A histidine sits beside a run of leucines on the surface of this target, a probable bacterial nicotinate-nucleotide adenylyltransferase. Its ring can both pack and hydrogen-bond, and the starting design, a 69-residue minibinder, laid two helices and their connecting loop around it. The structures and binding effects described here were all computed, not measured.

Target sequence: MNKLPIGIFGGTFDPIHLGHIHLATTIYKSCNLQKILLIPCYQSPLRTPPIASAQDRFNMVQLAIKNLPHLDVDNYEIKHHTISYTNDTLEYLRQKNPSTPLALIMGIDAFNKFDEWHKWQRILELAHLIIANRPNHWQTTNEKIIKILAERQVFTPKQLQEKPAGLIYCIDINPLPIAATEIRTLIKQQKDASLLLAKDVWQYINDNKLYTNQ

Starting binder: MKKKLKLTLEPVKDASKPDPEFTKIVEKLKKFLEENNDEELVEMVRDNIQSVLEKKGLDKKYTVKVEEI

In silico complex, binder last:
Amino acid sequence: MNKLPIGIFGGTFDPIHLGHIHLATTIYKSCNLQKILLIPCYQSPLRTPPIASAQDRFNMVQLAIKNLPHLDVDNYEIKHHTISYTNDTLEYLRQKNPSTPLALIMGIDAFNKFDEWHKWQRILELAHLIIANRPNHWQTTNEKIIKILAERQVFTPKQLQEKPAGLIYCIDINPLPIAATEIRTLIKQQKDASLLLAKDVWQYINDNKLYTNQ
Amino acid sequence: MKKKLKLTLEPVKDASKPDPEFTKIVEKLKKFLEENNDEELVEMVRDNIQSVLEKKGLDKKYTVKVEEI
């Protein structure tokens, strides 16, 4: 039974910005997904702690996507007040969606270290991977990652509809050149970062004085 | 069939230049949008530019447009 996959886009979103929205929208359309579910992390085991609270980051994601029906947000990771492992999130989502294909979205840099992720073999039993990278910048030297890709790669997004998990699709996407660190730096300098954000996110940041004392 | 969209920001007449940071960011966004078609993003960027112009009192001195090309 063919079902449109649900895209899973995890991130710190500190804050969510137009680059995140562009990436999600592009993948949604190009891969013919049902929707993309944004999942703010509570605390990533592999990254520095977020500046804004988990609740503020969730609220900002909600505001950013409120008029974008192809995007949704889930608070599973922030409710658990512990380190966020993608495997645990995918177990939860699989229970809610027993047969729907799930497609975990990540960049090439993350994929090149995927074999270091907590329970990475189980992740492939729970979801497909969609790997995004810039055209002509596809490189990996990790022999294990090369083998995982060779065994699982498909070349049309329709193939992701045919089974619930285990396939890998690579997509060429130019990123919008915006980083959360750039936004946080502008705000620390008391500069207007509104051009880089959804309008209601900028309002929320100002109303709650986020990123002003970092 | 993808539409090609162009975002433009043009002075109406004898307008003073916006501050350098605003100009730098707008040019970065314009360049990306000319090379990477995303209709939702274009509209969000246009709305954001309009809002900033209004806050700065420049909305009568500059026009922001989105045009199919």
């Amino acid at each position: 039974m063919n079902k449109l996959p649900i895209g899973i886009f995890g991130g710190t979103f500190d804050p969510i910005h137009l680059g995140h929205i562009h990436l999600a929208t592009t993948i949604y359309k190009s891969c013919n997904l049902q929707k993309i579910l944004l999942i703010p992390c509570y605390q990533s085991p592999l990254r520095t702690p977020p500046i804004a609270s988990a609740q503020d980051r969730f609220n900002m994601v909600q505001l950013a996507i409120k008029n974008l029906p192809h995007l949704d947000v889930d608070n599973y990771e922030i409710k658990h007040h512990t380190i966020s492992y993608t495997n645990d999130t995918l177990e939860y989502l699989r229970q809610k969606n027993p047969s729907t294909p799930l497609a975990l979205i990540m960049g090439i840099d993350a994929f090149n270290k995927f074999d270091e992720w907590h329970k990475w073999q189980r992740i492939l039993e729970l979801a497909h991977l969609i790997i995004a990278n810039r055209p002509n910048h596809w490189q990996t030297t990790n022999e294990k990652i090369i083998k995982i890709l060779a065994e699982r790669q498909v070349f049309t997004p329709k193939q992701l509809q045919e089974k619930p998990a285990g396939l890998i699709y690579c997509i060429d996407i130019n990123p919008l050149p915006i980083a959360a660190t750039e936004i946080r730096t502008l705000i620390k300098q008391q500069k207007d970062a509104s051009l880089l954000l959804a309008k209601d996110v900028w309002q929320y940041i100002n109303d709650n004085k986020l990123y002003t004392n970092q | 069939m993808k539409k090609k969209l162009k975002l433009t920001l043009e002075p109406v007449k004898d307008a003073s230049k916006p501050d350098p940071e605003f100009t730098k960011i707008v040019e970065k966004l314009k360049k990306f949008l000319e090379e990477n078609n995303d209709e939702e993003l274009v509209e969000m960027v246009r709305d954001n530019i309009q809002s900033v112009l209004e806050k700065k009192g420049l909305d009568k001195k500059y026009t922001v447009k989105v045009e199919e090309i």

Each candidate made replacements in the best design so far and was compared with it.

## Candidate 1: E21L/K28M/L29F

E21L/K28M/L29F scored above the starting binder and became the best design so far. In the first helix, L29 had only grazed the target, whereas F29 reached target L18, L176, I178, L195 and L196. Binder M28 traded lysine's salt bridge to target E182 and backbone hydrogen bond to P177 for packing along L176, P177 and I178. Binder L21 gave up a salt bridge to target K191 but packed against it and L186. Fuller hydrophobic contact probably outweighed the lost polar bonds, though no single replacement can take the credit.

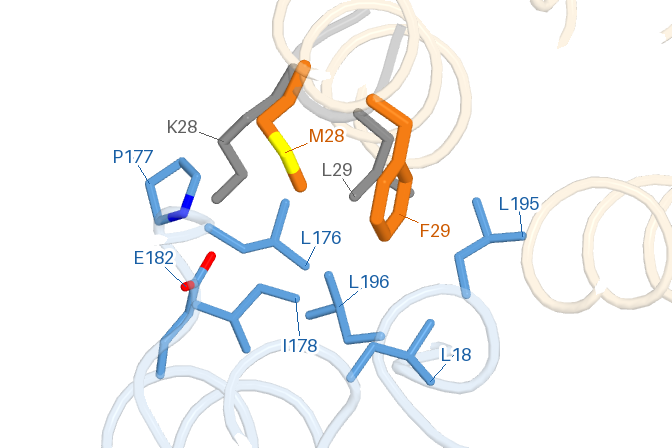
L29F and K28M near target L18, L176, I178 and L196, with old side chains gray, new ones orange and target residues blue. In every panel, a dashed line is a polar contact in that particular model; some don't hold up in repeat predictions, and the text doesn't count them.

## Candidate 2: E40S/L41E/V52A

E40S/L41E/V52A was expected to reduce affinity sharply. In the second helix, L41 had rested on target L18, H22 and L176. Glutamate hydrogen-bonded to the histidine but left both leucines, plausibly a poor exchange in such oily surroundings. Binder S40 lost the salt bridge to target K29, although binder D38 picked one up, and A52 still touched target L195.

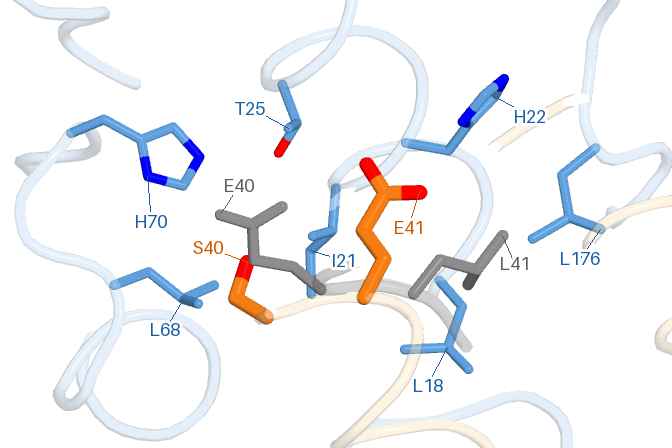
L41E and E40S near target L18, H22, T25 and L176.

## Candidate 3: M28F/N36Y

The M28F/N36Y pair scored far below the best design so far. Binder F28 kept target L176 and P177 but lost I178, as did neighboring F29, so a rigid ring may fit here less well than flexible methionine. In the connecting loop, Y36 merely packed against target N174, where asparagine had made a hydrogen bond.

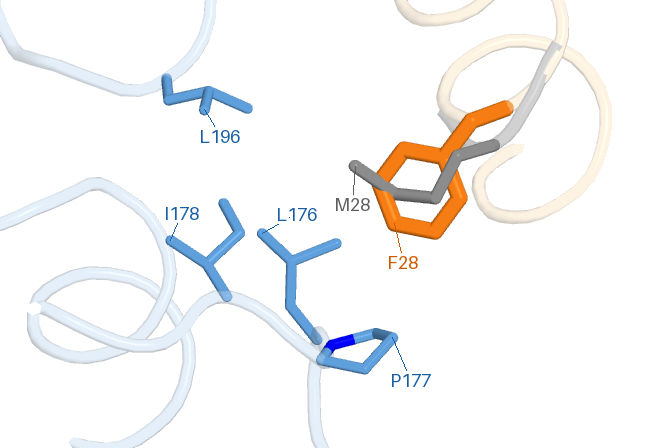
M28F beside target L176, P177 and I178.

## Candidate 4: F29M/L41E

A large drop in predicted affinity followed F29M/L41E. Binder M29 held target L176 and L196 but lost the phenylalanine's reach to L18, I178 and L195. Binder E41 again abandoned the target's leucines and hydrogen-bonded to H22, while binder D38 lost its own bond to that histidine. Both helices had shed hydrophobic contact, a likely cause.

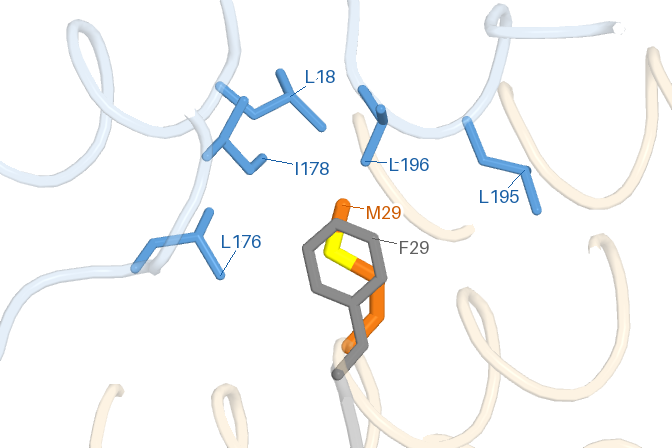
F29M among target L18, L176, I178, L195 and L196.

## Candidate 5: I25Q/V26I/N36L

I25Q/V26I/N36L also scored far lower. Binder I25 had packed against target L195 and L196, and polar glutamine kept only L195. Binder L36 touched target H22, but its side chain could not hydrogen-bond to N174. Either loss could have mattered, while binder position 26 stayed at the fringe of the interface.

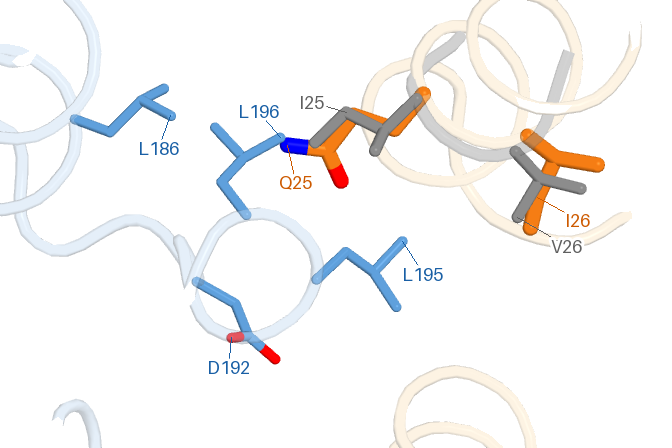
I25Q and V26I near target L195 and L196.

## Candidate 6: F22Y/D38M/E40R

With F22Y/D38M/E40R, expected affinity fell steeply. No reliable bound arrangement emerged, so only the old contacts offer clues. Binder F22 had packed on target L195, D38 had hydrogen-bonded to target H22, and E40 had paired with target K29. Arginine would put a positive charge near that lysine, one possible source of trouble.

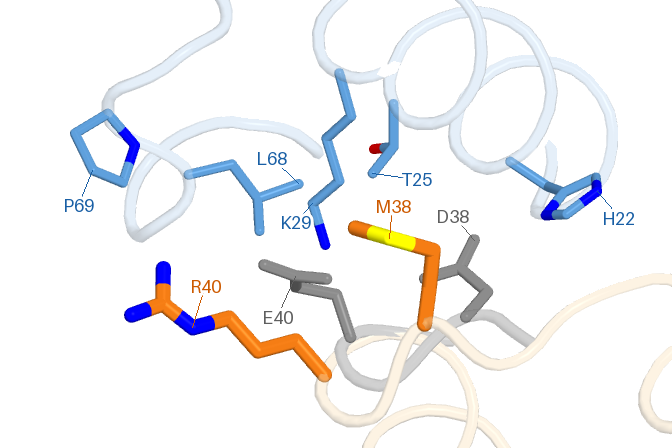
D38M and E40R laid onto the earlier design's pose, near target H22, T25 and K29.

## Candidate 7: D38E/L41V

D38E/L41V scored about level with the best design so far and was not kept. The longer E38 gave up the hydrogen bond to target H22 but gained one to T26 and a salt bridge to K29. The smaller V41 stayed hydrophobic, touching target I21 and H22 while losing L18 and L176. Gains and losses may have canceled.

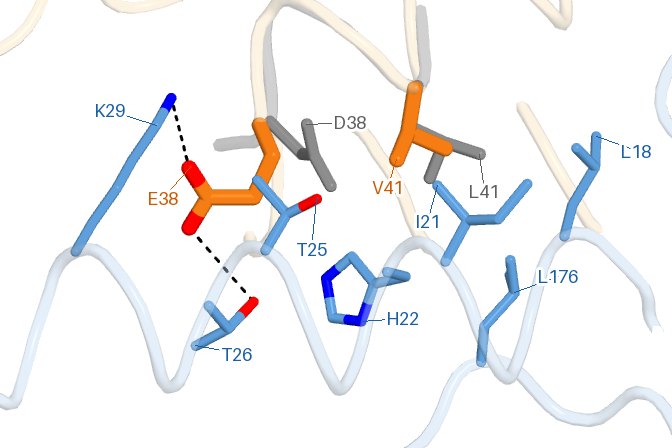
D38E and L41V near target I21, H22, T26 and K29.

## Candidate 8: D38K/V52M

The prediction for D38K/V52M was a large reduction in affinity. Binder K38 still touched target H22 but lost the hydrogen bond, and binder L41 slipped off that histidine. Lysine also brought a positive charge toward the region of target K29, which may have been unfavorable. Binder M52 kept target L195 and added D192, an acidic neighbor with little to offer methionine.

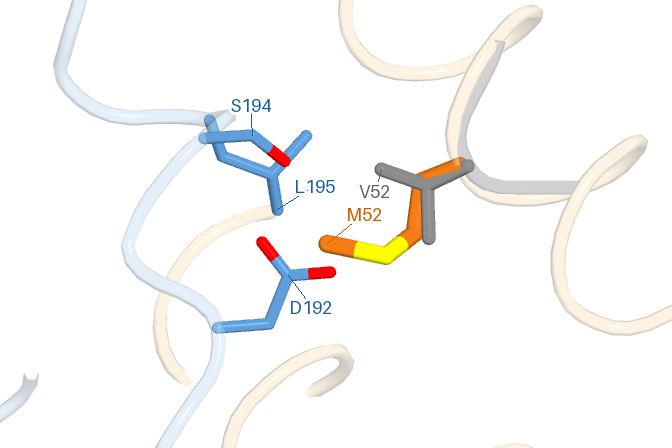
V52M beside target D192, S194 and L195.

## Candidate 9: L21F/L41F

L21F/L41F scored below the best design so far. Binder F21 kept target L186 but lost K191. Binder F41 retained the leucine's partners and added target I21, yet binder D38 shifted from target H22 to K29, and binder F29 lost target L196. The extra bulk may have disturbed the surrounding fit.

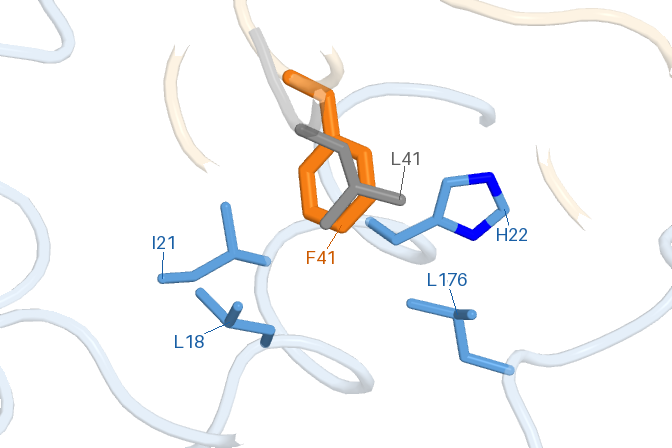
L41F among target L18, I21, H22 and L176.

## Candidate 10: L21E/F29L/V52I

Predicted affinity went down with L21E/F29L/V52I, which restored two starting residues. Binder E21 regained its salt bridge to target K191, and I52 packed on target L195 as valine had. Binder L29, however, only brushed target L176 and L195. This supports a role for the phenylalanine's reach, without isolating it.

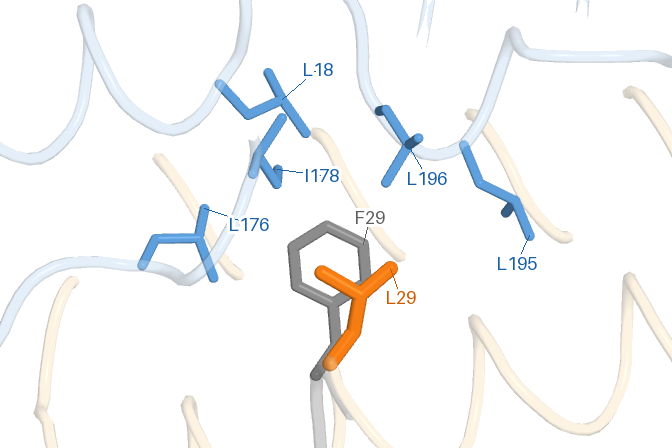
F29L among target L18, L176, I178, L195 and L196.

## Candidate 11: E40D/L41S/N48W

E40D/L41S/N48W scored far below the best design so far, and its placement on the target was uncertain. Binder N48 had hydrogen-bonded to the backbone of target S194 and L197, an arrangement bulky tryptophan is unlikely to reproduce. Serine removed most of binder L41's hydrophobic surface, and aspartate shortened the acid that had reached target K29. Any of these could have contributed.

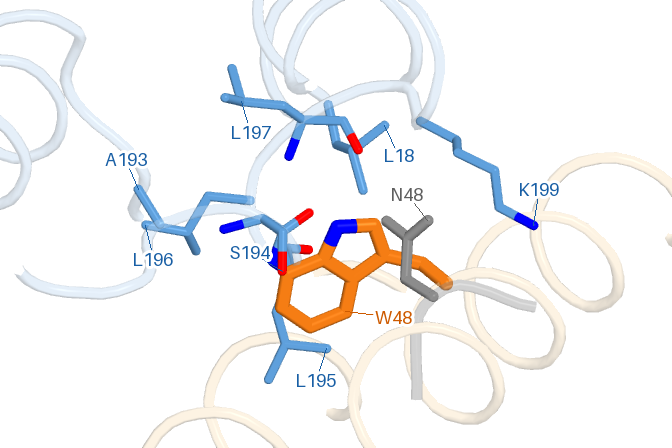
N48W laid onto the earlier design's pose, near target S194, L195 and L197.

## Candidate 12: D47E/N48L

D47E/N48L was likewise expected to reduce affinity greatly, and it too gave no dependable model of the complex. Binder D47 had hardly touched target K199, and glutamate preserved its charge. Suspicion therefore falls on N48L, since leucine is close to asparagine in size but lacks the amide that bonded to the target's backbone.

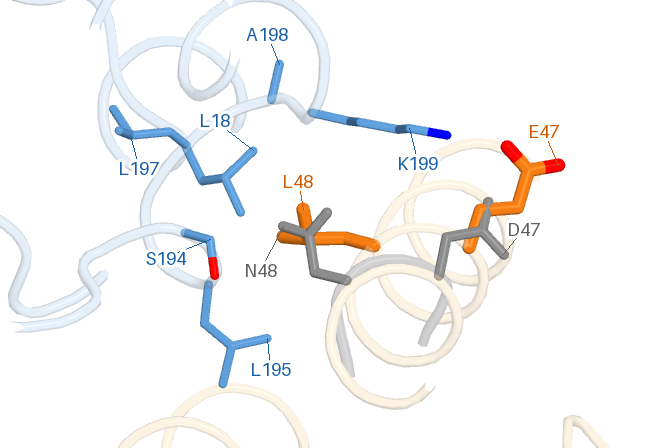
N48L and D47E near target S194, L197 and K199.

## Candidate 13: S16P/S51T

S16P/S51T was expected to enhance affinity and became the best design so far. Binder T51 hydrogen-bonded to target K199 just as serine had, and loop position 16 made no lasting target contact before or after. The contacts do not explain the gain, though proline may have stiffened the loop.

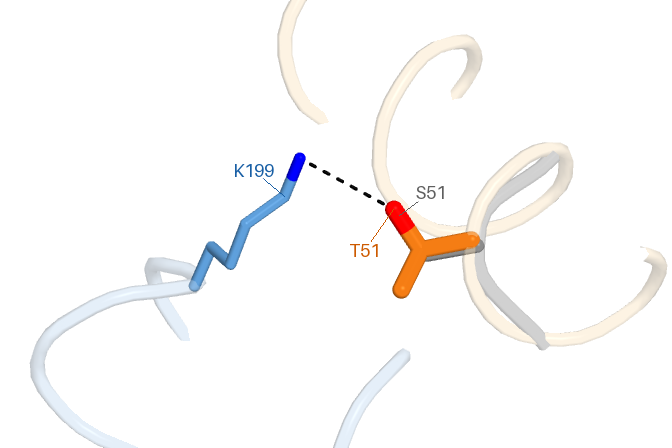
S51T beside target K199.

## Candidate 14: T23V/K30I

T23V/K30I left the score essentially unchanged and was set aside. Both positions lie in the binder's first helix, and neither engaged the target steadily with either side chain. The added hydrophobic surface apparently had nothing on the target to cover.

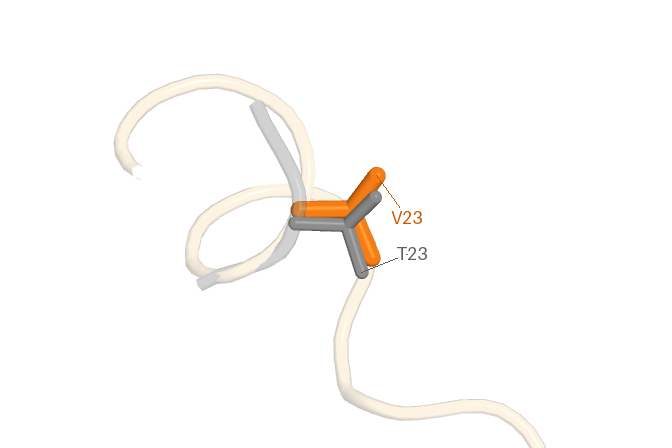
T23V, with no target residue close enough to draw.

## Candidate 15: L21I/D38L

Little change in affinity was predicted for L21I/D38L, so it was not carried forward. Binder I21 kept target L186 and K191. Binder L38 exchanged the hydrogen bond to target H22 for packing on H22 and L176, suggesting that this bond was dispensable. Elsewhere, binder E39 paired with target K29, while binder F29 lost target L18, I178 and L196.

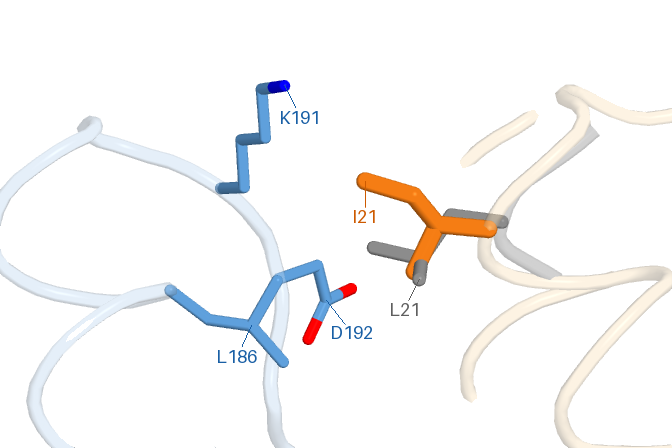
L21I near target L186, K191 and D192.

## Candidate 16: P18L/V52A

P18L/V52A scored much like the best design so far, which stayed in place. The binder's loop position 18 made no steady contact either way, and A52 loosened the contact with target L195. That tolerance suggests V52A was not the main problem in candidate 2.

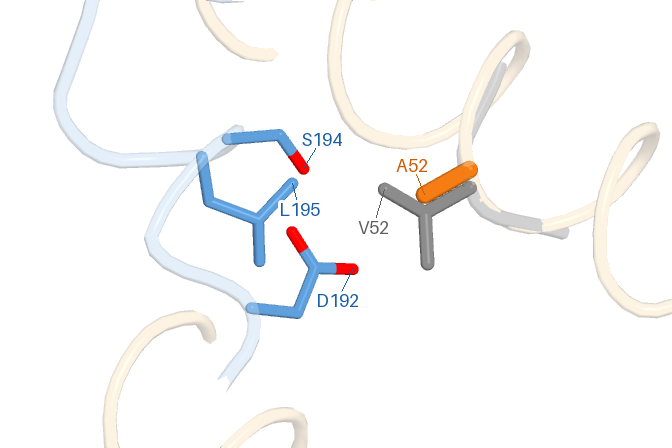
V52A near target D192, S194 and L195.

## The final design

The overall best was candidate 13, carrying S16P/E21L/K28M/L29F/S51T. It scored above the start, and its interface was predicted with confidence.

Final binder: MKKKLKLTLEPVKDAPKPDPLFTKIVEMFKKFLEENNDEELVEMVRDNIQTVLEKKGLDKKYTVKVEEI

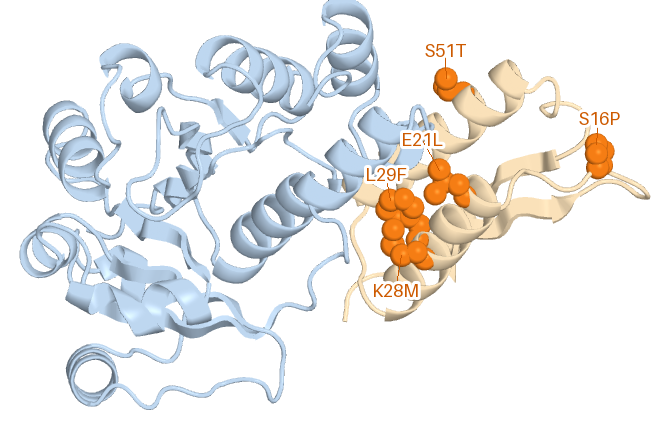
The final complex, with the target pale blue, the binder pale orange and side chains that differ from the start as orange spheres.

## What this target wants

The predictions favored hydrophobic side chains over the patch formed by target L18, L176, I178, L195 and L196. On the binder, that meant phenylalanine at 29, methionine at 28, isoleucine at 25 and a medium aliphatic residue at 41, with leucine or isoleucine at 21 against target L186. Binder F22, F32 and M44 completed the packing, although F32 and M44 were never varied.

Among polar contacts, the predictions favored keeping binder N48 against the backbone of target S194 and L197, N36 against target N174, an acid at 40 near target K29, and a hydroxyl at 51 for target K199. Binder position 38 accepted aspartate, glutamate or leucine in the combinations tried.

Lower-scoring candidates argued against polar residues at binder 25 or 41, smaller side chains at 29, aromatic rings at 21, 28 or 41, positive charge at 38 or 40, and loss of either asparagine. Because replacements always came in groups, these preferences remain inferences.